The target is ClpS, a bacterial adapter protein that delivers substrates to the ATP-dependent Clp protease. The site on it combines a largely hydrophobic helical surface with neighbouring loops that offer acidic side chains and exposed backbone.

Target sequence: MSQNDQQGDVATQKKSKTKAQKPRLFKVIFHNDDYTTMEFVVRALEVIFNKSPAEATQIMLRIHKRGQGVAGVYSREVAETKVHQTKEWARQEGHPLMVTMEPE

The binder is a 122-residue nanobody (VHH) that starts from this sequence: QVQLVESGGGLVQPGGSLRLSCAASGFTISDYLMGWYRQAPGKQRELVARFIIGRGAQYADSVKGRFTISGDNAKNTVYLQMNSLKPEDTAVYYCNAQPHMGGGPVDPLVYWGQGTQVTVSS

Backbone model:
Amino acid sequence: MSQNDQQGDVATQKKSKTKAQKPRLFKVIFHNDDYTTMEFVVRALEVIFNKSPAEATQIMLRIHKRGQGVAGVYSREVAETKVHQTKEWARQEGHPLMVTMEPE
Amino acid sequence: QVQLVESGGGLVQPGGSLRLSCAASGFTISDYLMGWYRQAPGKQRELVARFIIGRGAQYADSVKGRFTISGDNAKNTVYLQMNSLKPEDTAVYYCNAQPHMGGGPVDPLVYWGQGTQVTVSS
């Protein structure tokens, strides 16, 4: 049973008066920088975000050309996990890639 | 057409030095993460050193303090200075170029040279 946080409080869940439950979704956003390799960005999108090679390349090019790009849209908990995994892998390979999440 | 041509390998005694060169054509080395990798027989290819010219370099722990990566923009050439060589440094050394997100080219291809043999033996 997934729950959406509707409040500004850390890790709280809204007590709902109704049962109409649309999970609040979060965009995971990659931000461009001058050092991360294009190959790492594509590989992260394929492995962590389950993108096809073609889609991963398109997202990578959007990040490169537009300064950021959406890697995917997920529930809060899934988005948090993917942000953490991406950052951790990037740092292990020496990349300063910035990854954030925000409500859709 | 992109080419990476390594040179400078050979046979050297333990404790000796070699300087490897990687002449690049078809692209500008400052637009790429340039690197040296090596592969000994029966082992996986491993990173030795890599950098974006004019910025910081990364080294494998096994070579820190002994090897130095550098580049010459005018010659479009990357170097690996290898000092205090050990028998375990014996391998084929490969030059590598990977586009980085700050570079001009939008081609995400990774390029490899043909390799140059380094043998450290008494």
């Amino acid at each position: 049973m997934s729950q959406n946080d509707q409040q500004g409080d850390v890790a709280t869940q809204k007590k709902s008066k109704t049962k109409a439950q649309k999970p609040r979704l979060f965009k995971v956003i990659f931000h461009n920088d001058d050092y991360t390799t294009m190959e790492f960005v594509v590989r992260a999108l394929e492995v962590i975000f389950n993108k096809s090679p073609a889609e991963a390349t398109q997202i990578m090019l959007r990040i490169h050309k537009r300064g950021q790009g959406v890697a995917g849209v997920y529930s809060r908990e899934v988005a948090e996990t993917k942000v953490h995994q991406t950052k951790e892998w990037a740092r292990q390979e020496g990349h300063p890639l910035m990854v954030t999440m925000e409500p859709e | 057409q992109v080419q990476l041509v390594e040179s400078g390998g050979g046979l050297v005694q333990p404790g000796g030095s070699l300087r490897l060169s990687c002449a690049a054509s078809g692209f500008t080395i400052s637009d790429y993460l340039m690197g040296w990798y090596r592969q000994a027989p029966g082992k996986q290819r491993e990173l030795v050193a890599r950098f974006i010219i004019g910025r910081g370099a990364q080294y494998a722990d096994s070579v820190k303090g002994r090897f130095t990566i550098s580049g010459d923009n005018a010659k479009n050439t990357v170097y690996l200075q290898m000092n205090s060589l050990k028998p375990e440094d014996t391998a084929v050394y490969y030059c590598n170029a990977q586009p980085h997100m700050g570079g001009g080219p939008v081609d995400p291809l990774v390029y490899w040279g043909q390799g140059t043999q380094v043998t450290v033996s008494s």

Numbering is sequential along each chain and follows no antibody scheme. On the target, the site takes in the loop from Asn32 to Thr37, helical residues Met38, Glu39, Val41, Val42, Thr57, Met60, Leu61, Ile63 and His64, and the stretch from Glu93 to His95.

All structures and effects described here come from computation, not from experiment. Each design makes one substitution in the current lead, meaning the best sequence so far, and is compared with it.

## Pro105 to Ile

What does Pro105 to Ile do to the binder's affinity for the target?

It is predicted to lower it. This CDR3 proline only grazes target Met38, yet with isoleucine the binder has no reliable modelled placement. So slight a contact does not explain the loss, though the proline ring may help shape the loop. The starting sequence remains the current lead.

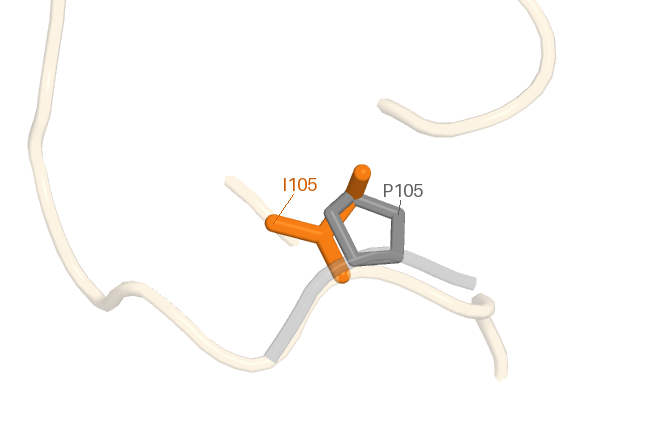
Binder Pro105 to Ile, with the old side chain gray and the new one orange; target residues, blue in close-ups, are too distant to be drawn here. Dashes in these pictures mark polar contacts in a single prediction; a bond that most other predictions lack is treated as absent in the text.

## Arg55 to Trp

Is the Arg55 to Trp design affinity-enhancing, affinity-reducing or neutral toward the target?

Affinity-reducing, by prediction. In CDR2, Arg55 hydrogen-bonds to the backbone of target Asp34 and lies against target Tyr35. Tryptophan yields no convincing complex. A flexible, positive side chain probably suits this acidic loop better than a rigid, neutral ring system.

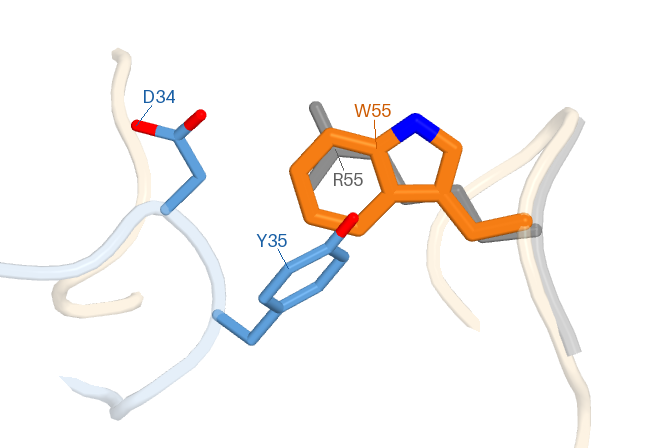
Binder Arg55 to Trp, laid onto the earlier design's pose, with target Asp34 and Tyr35.

## Pro105 to Trp

If Pro105 were changed to Trp, would you call the result a stronger or weaker binder?

Weaker, as modelled. Proline's faint touch on target Met38 gives way to an uncertain placement of the whole binder. Since isoleucine also fares worse, the position may need proline's backbone constraint more than added hydrophobic surface.

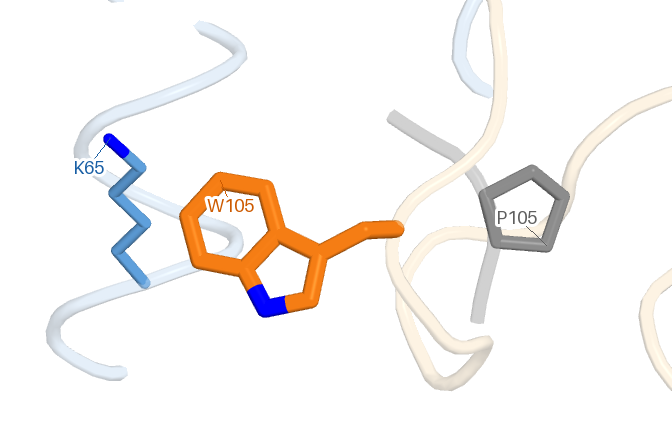
Binder Pro105 to Trp, with target Lys65.

## Met101 to Phe

Could you say whether the binder attaches to the target better after Met101 to Phe?

No, it is expected to attach less well. This CDR3 methionine nestles among target Thr36, Met38, Val41, Met60, Ile63 and His64, while its backbone hydrogen-bonds to Thr36 and His64. The phenylalanine design cannot be placed with confidence. Both residues are hydrophobic, but a flat ring may not fit a pocket that methionine can bend into.

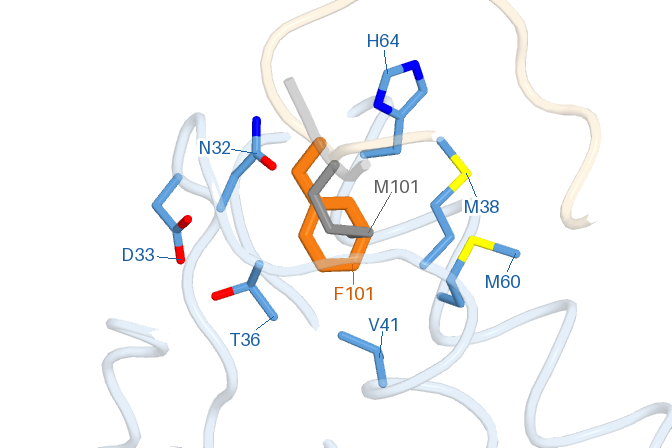
Binder Met101 to Phe, with target Asn32, Asp33, Thr36, Met38, Val41, Met60 and His64.

## Val110 to Arg

Where does Val110 to Arg belong: stronger binder, weaker binder or no change?

No meaningful change is predicted. Valine, in CDR3, rests against target Glu39. Arginine keeps that contact and adds a salt bridge, but also approaches the like charge of target Arg43. Elsewhere, binder Val106 gains contact with target Met38, while binder Pro108 loses target Met60. These effects plausibly cancel, and the substitution is not kept.

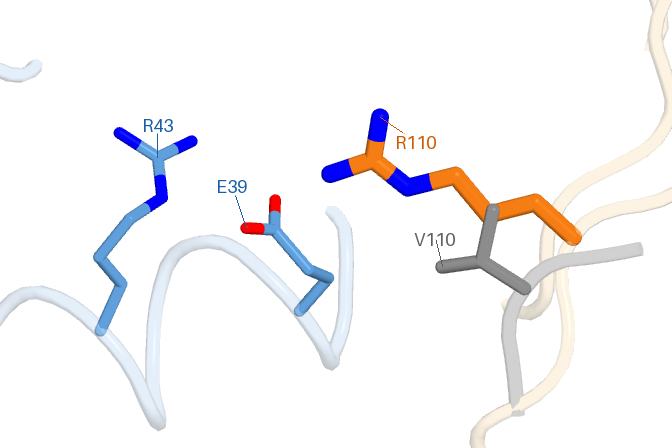
Binder Val110 to Arg, with target Glu39 and Arg43.

## Gly102 to His

Does Gly102 to His compromise recognition of the target?

Yes, predicted recognition is compromised. This CDR3 glycine forms a backbone-to-backbone hydrogen bond with target Asp33, and with histidine no dependable binding arrangement emerges. Such a close approach of two backbones may leave little room for a side chain.

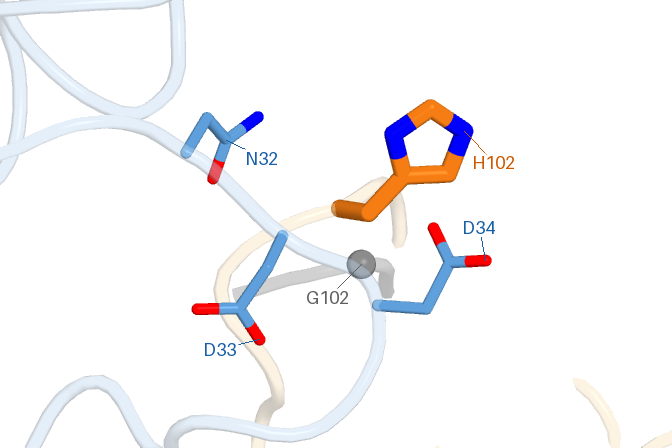
Binder Gly102 to His, with target Asn32, Asp33 and Asp34.

## Pro108 to Leu

What does Pro108 to Leu do to the binder's affinity?

It raises predicted affinity greatly. Proline at this CDR3 position contacts target Met38 and Met60, whereas leucine contacts target Met38 and Val42. Binder Val106 also gains contact with target Met38, and binder Gly102 gains a backbone hydrogen bond with target Asp34. Leucine's reach probably suits this hydrophobic patch, and removing the proline ring may let the loop settle. This design becomes the current lead.

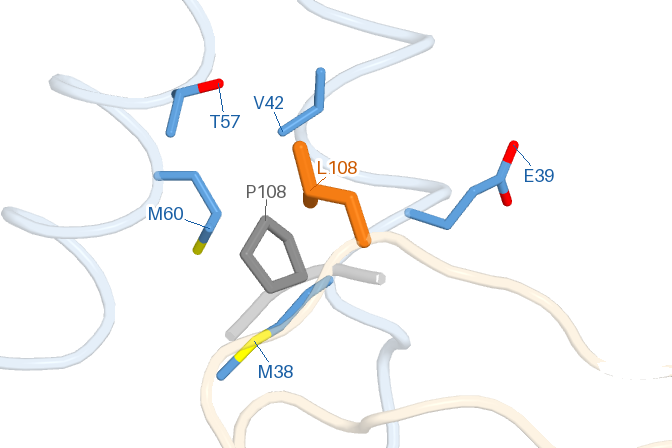
Binder Pro108 to Leu, with target Met38, Glu39, Val42, Thr57 and Met60.

## Leu108 to Arg

Would you classify Leu108 to Arg as affinity-enhancing, affinity-reducing or neutral?

It is computed to be affinity-reducing. Arginine still touches target Val42 and forms a salt bridge with target Glu46, but gives up target Met38. The bond between binder Gly102 and target Asp34 also disappears. The new charge pair apparently cannot repay the loss of leucine's hydrophobic fit.

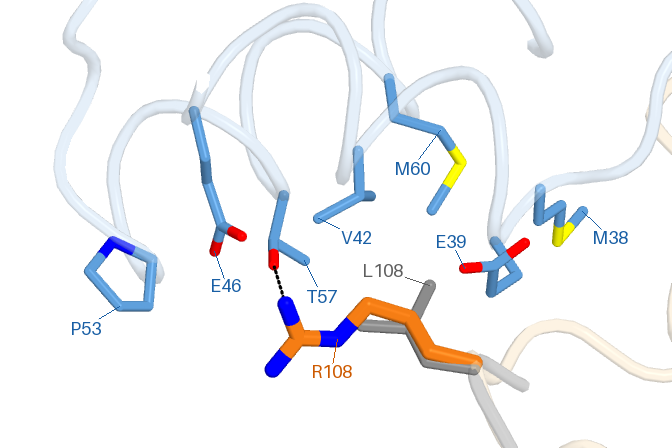
Binder Leu108 to Arg, with target residues including Met38, Val42 and Glu46.

## Met101 to Leu

Would Met101 to Leu make a stronger or weaker binder?

A much weaker one, by prediction. Leucine keeps contact with target Thr36, Val41 and Ile63 and leans on Asn32, but no longer presses against target Met38, Met60 or His64. Its backbone bond to target Asn32 goes, as does that of binder Gly102 to target Asp34. Taken with the phenylalanine design, this suggests that the pocket favors methionine's long, unbranched shape.

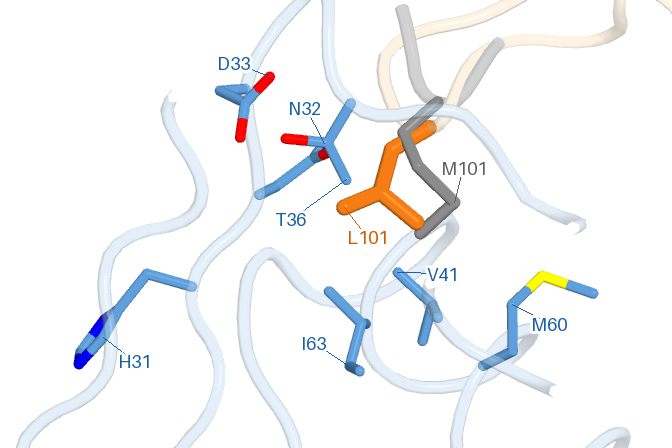
Binder Met101 to Leu, with target residues including Asn32, Thr36, Val41, Met60 and Ile63.

## Ile52 to Gly

After Ile52 to Gly, does the binder attach better than before?

No, it is predicted to attach far less well. Isoleucine in CDR2 sits against target Tyr35, which glycine hardly reaches. Binder His100 gains contact with target Asp34 and Tyr35, but target Asp34 loses its salt bridge to binder Arg55 and its bond to binder Gly102, and target Tyr35 loses its bond to binder Gly56. Isoleucine's bulk seems to support this surrounding polar network.

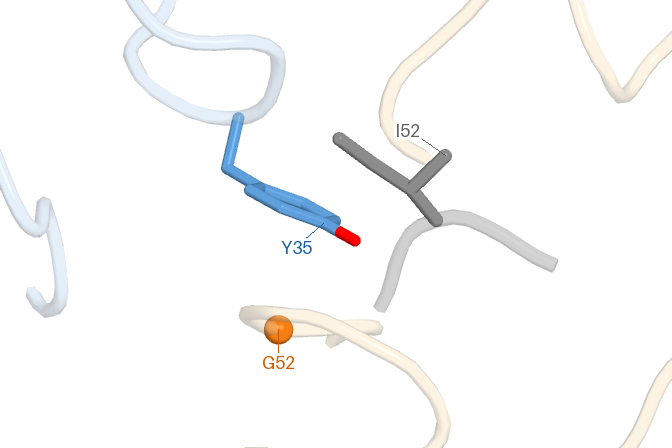
Binder Ile52 to Gly, with the old binder laid onto the new pose beside target Tyr35.

## Gly102 to Lys

Which bin fits Gly102 to Lys: stronger binder, weaker binder or no change?

Weaker binder, as modelled. Lysine lies along target Asn32, Asp33 and Asp34 without forming a salt bridge, and glycine's backbone bond to Asp34 is lost. Binder His100 and Met101 gain some contacts, but hydrogen bonds from binder Gly56 to target Tyr35 and from binder Met101 to target Asn32 vanish, and binder Val110 leaves target Glu39. Backbone fit appears to matter more here than complementary charge.

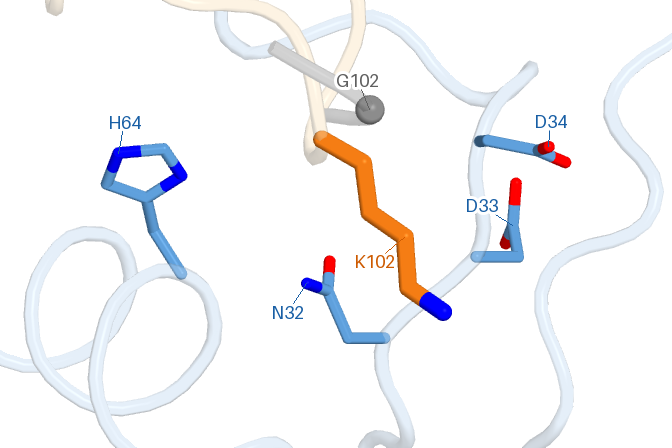
Binder Gly102 to Lys, with target Asn32, Asp33, Asp34 and His64.

## Gly103 to Val

Does Gly103 to Val compromise recognition of the target?

Yes, severely, according to the prediction. This CDR3 glycine merely brushes target His64, and valine finds no lasting contact. Binder Gly102 loses its bond to target Asp34, and binder Leu108 loses contact with target Val42. A branched side chain may disallow the turn that glycine makes, disturbing other parts of the loop.

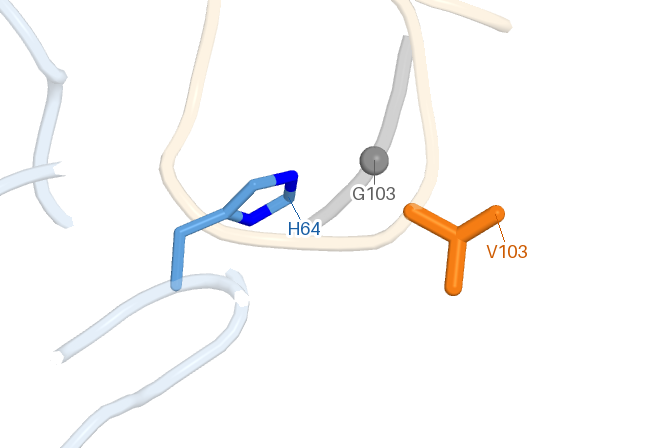
Binder Gly103 to Val, with target His64.

## Arg50 to Gln

What does Arg50 to Gln do to affinity for the target?

Nothing meaningful; predicted affinity holds steady. Arginine in CDR2 hydrogen-bonds to the backbone of target Glu93, and glutamine bonds to that of target Gly94 instead. One polar link seems to stand in for the other, with little need for the charge. The current lead keeps Arg50.

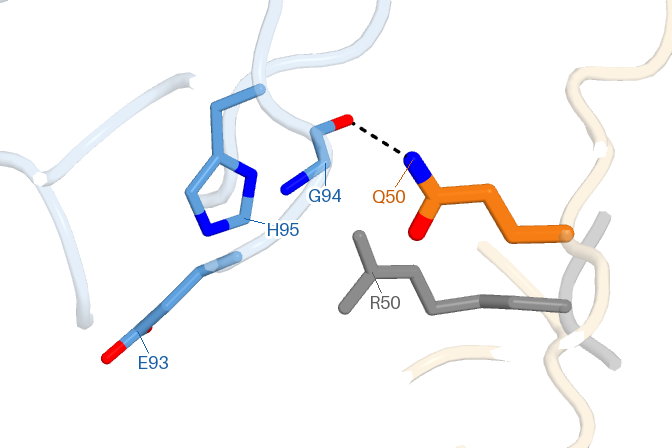
Binder Arg50 to Gln, with target Glu93, Gly94 and His95.

## Gly102 to Phe

Is Gly102 to Phe affinity-enhancing, affinity-reducing or neutral?

It is predicted to be strongly affinity-reducing. Where glycine bonds to the backbone of target Asp34, phenylalanine leaves the binder without a trustworthy position on the target. Histidine, lysine and phenylalanine differ in chemistry yet all fare worse, which points to a need for glycine's small size or backbone freedom.

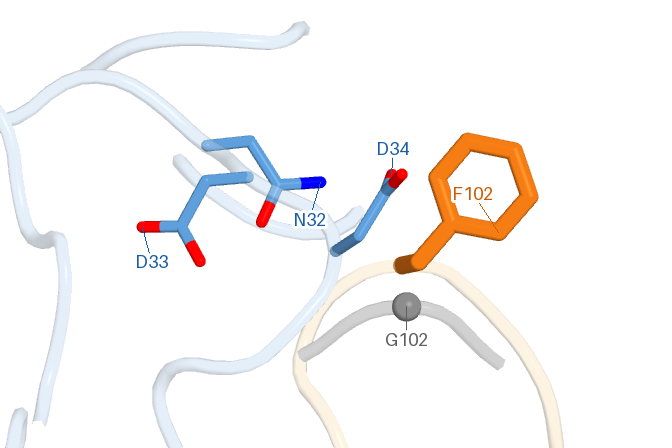
Binder Gly102 to Phe, with target Asn32, Asp33 and Asp34.

## Gly103 to Asn

If Gly103 were changed to Asn, would the binder be stronger or weaker?

Weaker, in the computed comparison. Asparagine, like glycine, only skims target His64, but neighbouring binder Gly102 loses its bond to target Asp34. The penalty is smaller than with valine, perhaps because asparagine more readily adopts the backbone angles open to glycine.

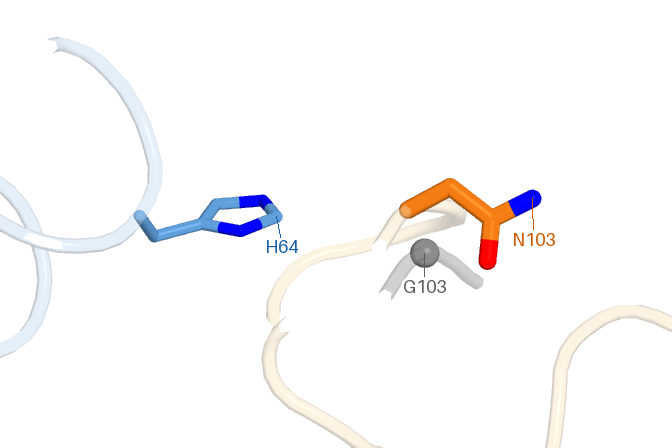
Binder Gly103 to Asn, with target His64.

## Pro99 to Ala

Could you say whether the binder attaches better after Pro99 to Ala?

Yes, it is predicted to attach far better. At this CDR3 position, proline and alanine both rest against target Met38 and share a backbone hydrogen bond with it, so the contacts do not explain the gain. Relief of strain imposed by the proline ring is one possibility. This design, carrying Ala99 and Leu108, becomes the current lead.

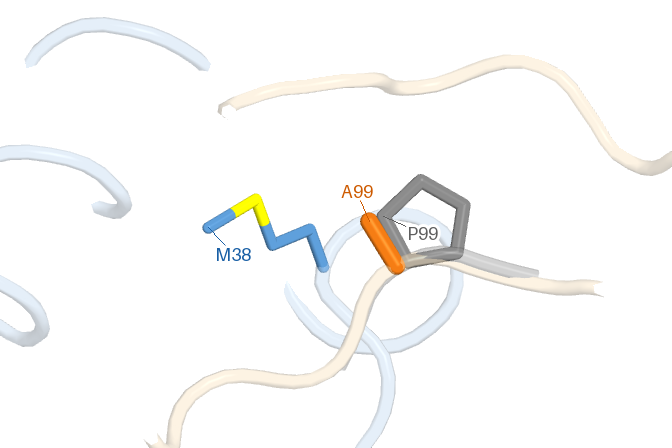
Binder Pro99 to Ala, with target Met38.

## Leu108 to Thr

How would you sort Leu108 to Thr: stronger binder, weaker binder or no change?

A much weaker binder is predicted. Leucine spans target Met38 and Val42, while the shorter, more polar threonine holds no consistent contact. Binder Leu109 picks up target Met38 and Glu39, but binder Arg55 trades its salt bridge with target Asp34 for a bond to that residue's backbone, and binder Gly56 and Gly102 lose their bonds to target Tyr35 and Asp34, respectively. Leucine's fit may therefore steady the wider interface, and it stays.

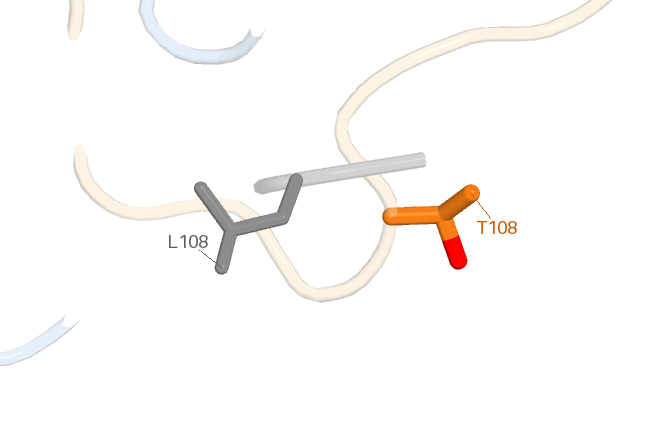
Binder Leu108 to Thr, with the old binder laid onto the new pose and no target residue near enough to draw.

## What the target wants

The best design overall combines Pro99 to Ala with Pro108 to Leu and is predicted to bind far better than the start, with a confidently modelled interface.

Its sequence is: QVQLVESGGGLVQPGGSLRLSCAASGFTISDYLMGWYRQAPGKQRELVARFIIGRGAQYADSVKGRFTISGDNAKNTVYLQMNSLKPEDTAVYYCNAQAHMGGGPVDLLVYWGQGTQVTVSS

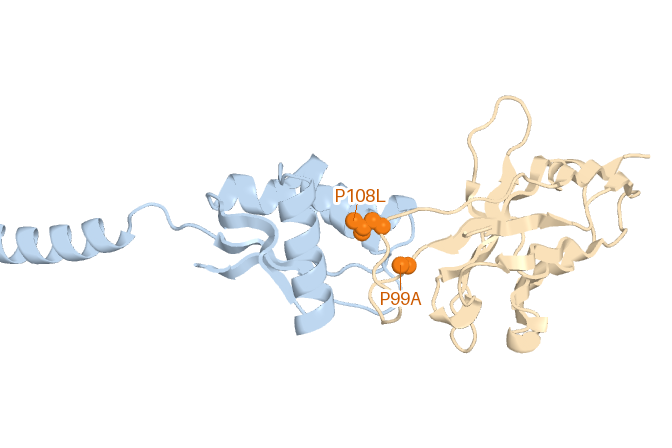
The whole final complex, with the target pale blue, the binder pale orange and the side chains that differ from the start as orange spheres.

The predictions favor an interface carried mainly by CDR3. Binder position 101 does best with a flexible methionine in the pocket lined by target Met38, Val41, Met60 and Ile63, and position 108 with a hydrophobic leucine across target Met38 and Val42. Alanine is favored over proline at binder position 99, but removing prolines is no general rule, since Pro105 outperforms both replacements tried. Glycine is preferred at binder positions 102 and 103, probably so that the backbone can bond to target Asp34.

In CDR2, the predictions favor the hydrophobic bulk of Ile52 against target Tyr35 and the positive Arg55 beside target Asp34. There is more latitude at binder position 50, where arginine and glutamine are comparable, and at position 110, which accepts valine or arginine.

On the binder, they argue against a ring or branch at 101, side chains at 102 or 103, stripping the side chain from 52, tryptophan at 55, and polar or charged residues at 108. A new salt bridge alone is no assurance of better predicted binding, especially if it costs hydrophobic contact or brings like charges together.